Interviewer: The target is a DUF4426 domain-containing protein from Xanthomonadaceae: MLRAASGAAPGLLLAALMLAGCGGATPPEGHANATMQEAAVTAGDVSIRASVVPTASLNPAVADRYGIPPGPGSVMLLVGVRQGPPMREAALPARISATATDLRGVRSRIEMREIRTGDLVDYVGTLRMRPPETLRFELQVEHAAGAPSRLTFSRDIYPQP

The starting minibinder is: GYVRADAVLYSDGFKSEVTYRTDGDYVVVEVKVYDADSGDTLAVFYIRKAIDEIANAENNYVVFRFFYFDDDDDLYLVEVYIFYED

Predicted complex (target, then binder):
């Protein structure tokens, strides 16, 4: 019965289905949420990386872990501030100022909160919005490793299928 | 140039298996995360990324972040690096 396999990780079930289907199917581009595409800036060994994720696409347990109401109507801004070489980075404490501006020029401040996961520190904020929308984000990141870092990027947010 | 992928886990109790291949202008990566003691698979992640986007990225790499849960429903992070190398 397929119920015995339902406790397996989604990938195990997907792998079994792919084998049974004899598919030559190419995996979807990126992971299931292309909204994990990061904007980044590096200065010396300091790296700032930011992701914008529609809250409608968040796993409810992840949303709960970040203290974010799940479901439609907002985006999550997730920022990591790290120091060190790639794959050996450490968290770098920071103060983040974040704003988003829509195509009509309406500017909104995003309040950022520190979230710890083990030794990692991330900064998370939410912004109410209704897809489709294009948002321009501006971040100023203050840290003790040098001059403040700035990161500016835009994201197109589409309605969920 | 070529691409390679690897993963960083932020827990001693977990391990990953990363496999990747080139598919035309893209790299396809599979990341399996499992409990080091029991061998139970906790999560499997897939990435498909245009190689030229990695080559044009600052410092010639990109990072993807994925969440997974252990057997006690505690939340963890895995970061997957994809490098473009000469």

Designer: Nothing here is measured; all structures and effects on binding are computed predictions.

Interviewer: The first candidate combines E58→L in a binder loop with F67→Y on strand 5. What happens?

Designer: Predicted binding is reduced. E58 lies against the target's V41 and T42 and hydrogen-bonds to the T42 backbone, whereas leucine only meets target A40. As the binder shifts, position 67 keeps target Y66 but trades V62 for T117. The lost bond may matter, but neither substitution can be blamed alone.

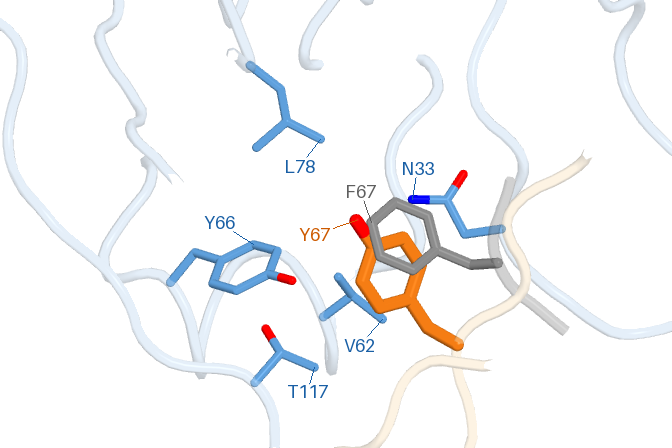
F67→Y, with the old side chain gray, the new one orange, and target residues including V62, Y66 and T117 blue. Dashes in these pictures mark polar contacts in a single prediction; a bond that most other predictions lack is treated as absent in the text.

Interviewer: What about V44→T, on strand 4?

Designer: Predicted binding is essentially unchanged, so the starting design remains the incumbent. Threonine replaces a methyl with a hydroxyl, but neither side chain holds a steady contact with the target.

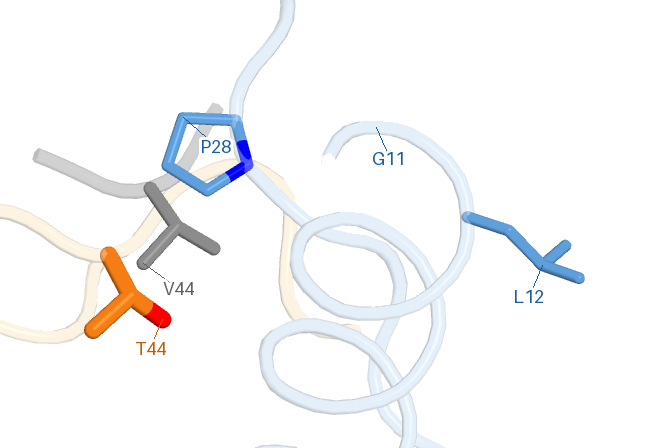
V44→T, with target G11, L12 and P28.

Interviewer: And S11→A, in a loop?

Designer: The modelled interface improves, and this becomes the incumbent. Neither serine nor alanine steadily touches the target, though the binder moves and its F66 now meets target A34. Any benefit from removing the hydroxyl seems indirect.

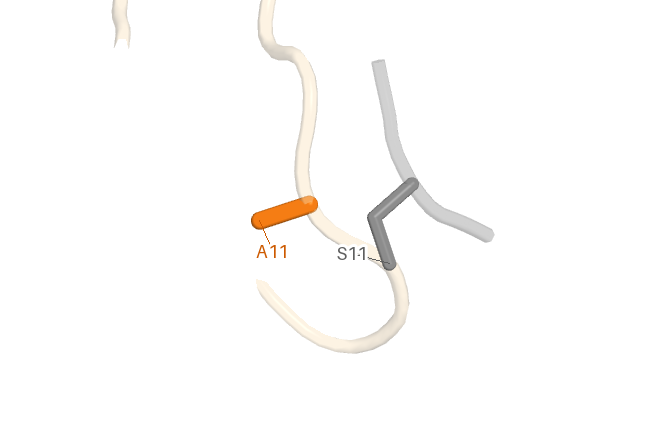
S11→A, with no target residue near enough to draw.

Interviewer: Next door, how does Y10→S fare?

Designer: It gives a poorer predicted binder. Serine keeps the contact with target L120 and adds a hydrogen bond between its backbone and that of target D119, but binder F66 leaves target A34. The large ring may help hold the binder in a more favorable position.

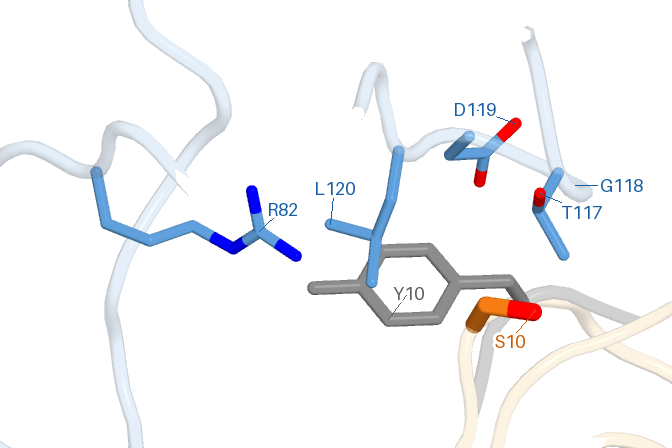
Y10→S, with target residues including R82, D119 and L120.

Interviewer: What does E58→L do by itself?

Designer: It is expected to hurt badly. Leucine still rests against target V41 and T42, but its hydrocarbon side chain cannot hydrogen-bond to the T42 backbone. Both candidates with this leucine lose that bond and fall behind, suggesting that this target strand needs a polar partner.

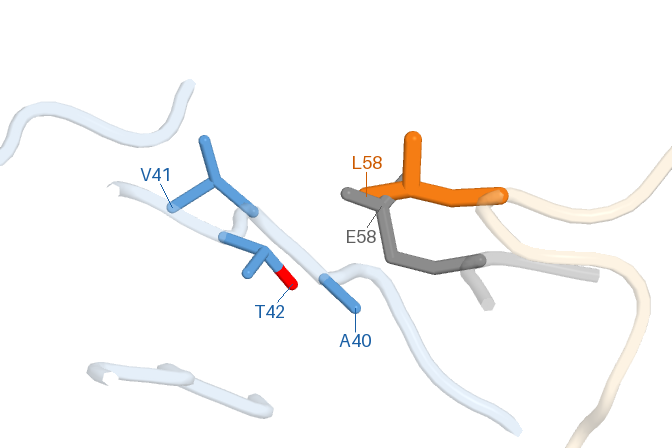
E58→L, with target A40, V41 and T42.

Interviewer: Suppose Y46→L on strand 4 comes with L75→E on strand 6?

Designer: Predicted binding is sharply reduced. In the incumbent, Y46 has no lasting contact and L75 leans on target R65. Glutamate might seem a natural partner for arginine, but this candidate cannot be placed reliably on the target, so there are no new contacts to show which substitution is responsible.

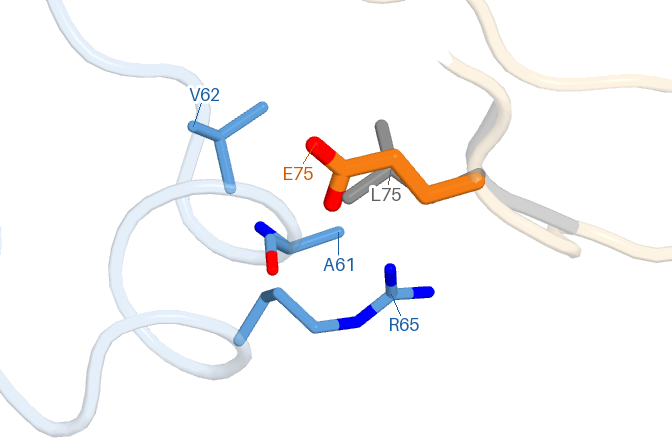
L75→E, overlaid on the incumbent's pose, with target A61, V62 and R65.

Interviewer: And V44→T together with L77→I, on strand 6?

Designer: That is a better predicted binder, and both substitutions join A11 in the incumbent. Position 44 loses a faint contact with target A25, while isoleucine sits against target L120 as leucine does. The binder resettles, gaining hydrogen bonds from Y10 to target R82 and from Y61 to target R49. Isoleucine branches nearer the backbone, which suits strands and could adjust the fit. However, V44→T is neutral alone only in an earlier background, so the credit stays with the pair.

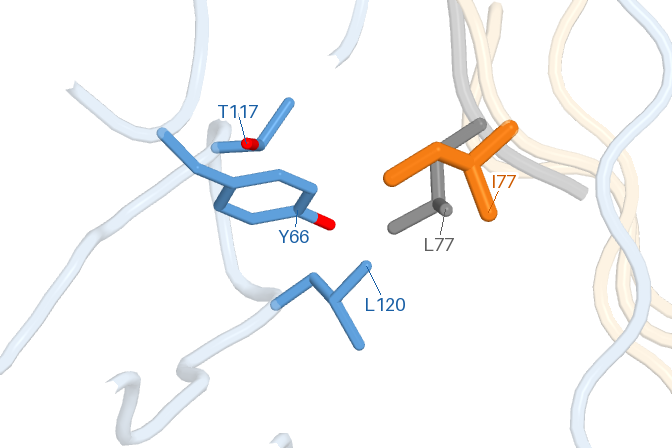
L77→I, with target Y66, T117 and L120.

Interviewer: What follows from T44→L with Y81→I, on strand 6?

Designer: The modelled interface deteriorates greatly. Y81 spans target P86, M87 and E89 and hydrogen-bonds to E89; isoleucine retains only M87. L44 just grazes target P28. Losing the ring and hydroxyl is a plausible cause, though the two substitutions are not separated.

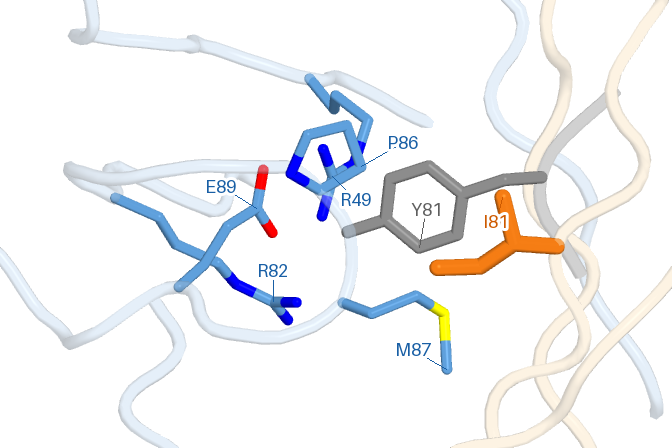
Y81→I, with target residues including P86, M87 and E89.

Interviewer: How about reversing a charge on strand 4, with R48→E?

Designer: Predicted binding holds about level, and the incumbent stays. Arginine lies against target L19, while glutamate only brushes M18, L19 and A20. Neither forms a salt bridge, which may be why the charge matters little.

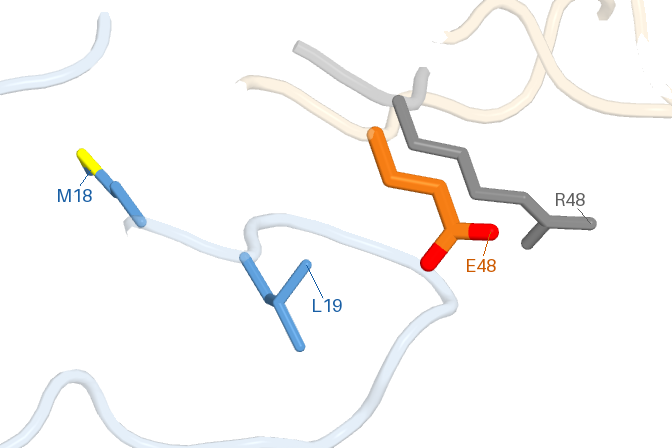
R48→E, with target M18 and L19.

Interviewer: And removing a charge on strand 5, with R65→Q?

Designer: That is expected to hurt. Binder R65 sits near the like charge of target R82, but forms a salt bridge with target D122 and a hydrogen bond to target Y66. Glutamine loses both, and the hydrogen bonds from binder Y10 and Y61 also go. The shifted binder gains backbone bonds to target T35 and H31 and a salt bridge from E79 to target R49, apparently too little to compensate.

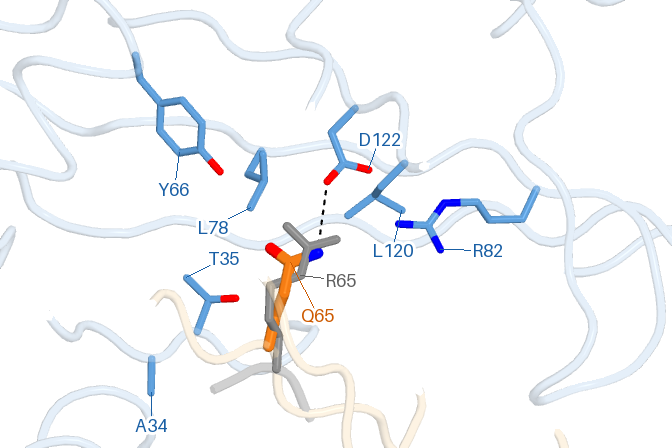
R65→Q, with target residues including T35, Y66, R82 and D122.

Interviewer: What if F67→Y is paired with A43→L, on strand 4?

Designer: Predicted binding is about the same, so neither is kept. Position 43 makes no stable contact either way. Tyrosine stays against target V62 and Y66, adding a hydrogen bond to Y66 but losing A32, perhaps an even trade.

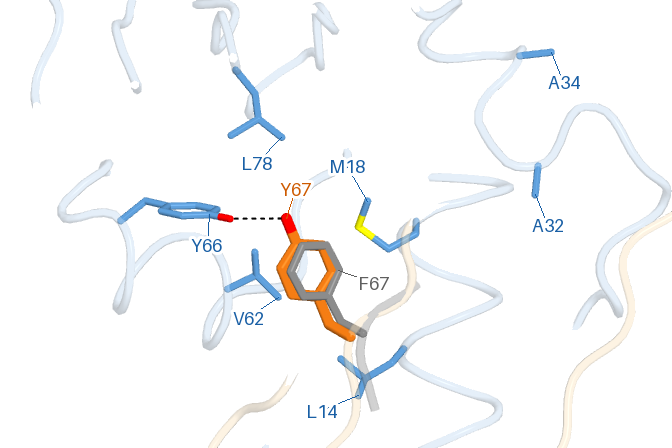
F67→Y, with target residues including A32, V62 and Y66.

Interviewer: How does E79→L, on strand 6, compare?

Designer: The modelled interface deteriorates. Glutamate forms a salt bridge with target R82, whereas leucine merely skims target L120. Binder R65 also loses its hydrogen bond to target Y66. The negative charge probably helps offset the two arginines that approach each other across the interface.

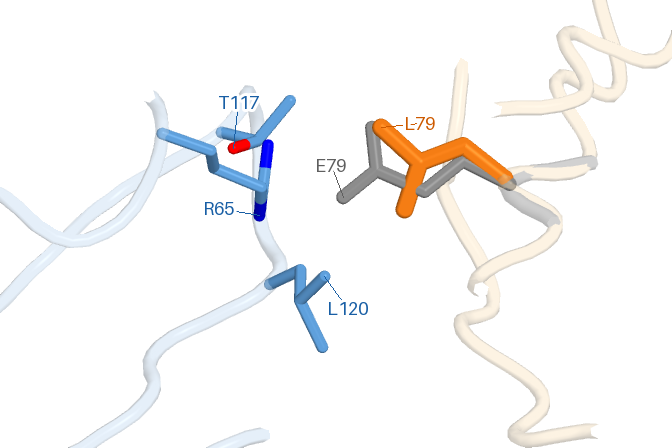
E79→L, with the old binder overlaid on the new pose beside target R65, T117 and L120.

Interviewer: And F64→M, on strand 5?

Designer: It makes no real difference to predicted binding and is not carried forward. Phenylalanine has only glancing contact with target T35 and M36, and the more flexible methionine has nothing steady, so there seems little to lose.

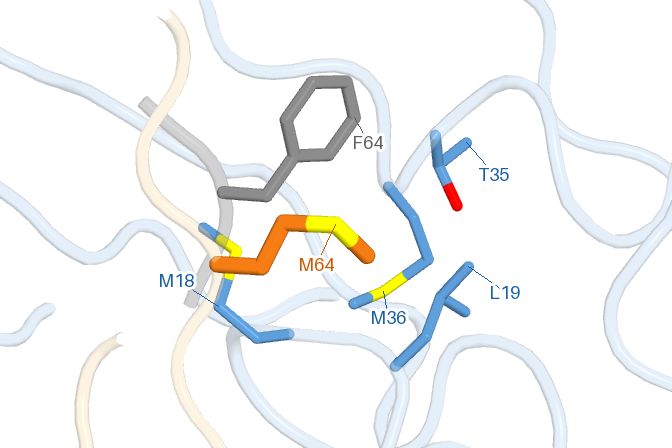
F64→M, with target M18, L19, T35 and M36.

Interviewer: What does F83→P do on strand 6?

Designer: It makes a far poorer predicted binder. The phenylalanine ring rests on target P86 and M87, and with proline no dependable bound arrangement emerges. Proline removes both the aromatic surface and a backbone hydrogen-bond donor, so it may disturb the strand as well as the contact.

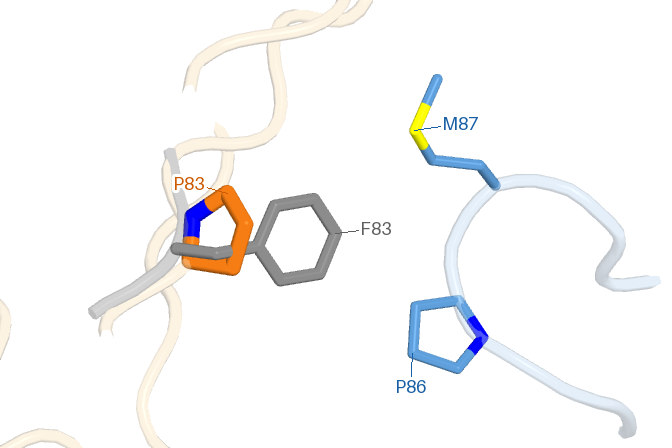
F83→P, overlaid on the incumbent's pose, with target P86 and M87.

Interviewer: And D71→Y, in a loop?

Designer: Predicted binding is effectively unchanged, and the incumbent stands. Neither residue engages the target consistently, so the added ring appears to find no partner.

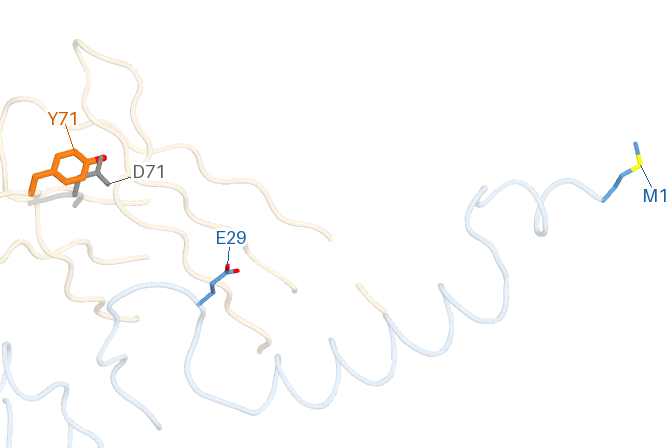
D71→Y, with target M1 and E29.

Interviewer: Which design comes out best overall?

Designer: The one carrying S11→A, V44→T and L77→I, a far better predicted binder than the start, with a confidently modelled interface: GYVRADAVLYADGFKSEVTYRTDGDYVVVEVKVYDADSGDTLATFYIRKAIDEIANAENNYVVFRFFYFDDDDDLYIVEVYIFYED

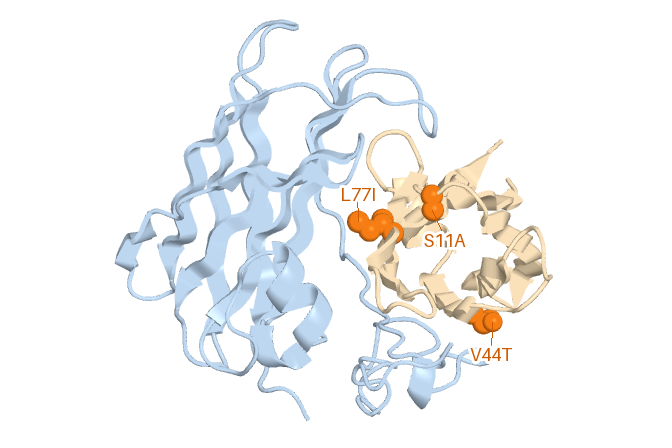
The final complex, with the target pale blue, the binder pale orange and the side chains changed from the start as orange spheres.

Interviewer: So what does this target want from a binder?

Designer: The predictions favor aromatic rings at binder positions 81 and 83 against the target's P86 and M87, with a hydroxyl at 81 for target E89. They favor glutamate at 58 for the target's T42 backbone, arginine at 65 for its D122, and glutamate at 79 and tyrosine at 10 for its R82. Around these, the best model keeps a ring at 67 and leucine at 75 against helical target residues, and benefits from subtle changes: alanine at 11, and threonine at 44 together with isoleucine at 77.

The predictions argue against swapping the polar anchors for leucine, neutralizing binder R65, shrinking the rings at 10 or probably 81, and putting proline at 83. Substitutions at 48, 64 and 71, where contact is light or absent, leave predicted binding much as it is.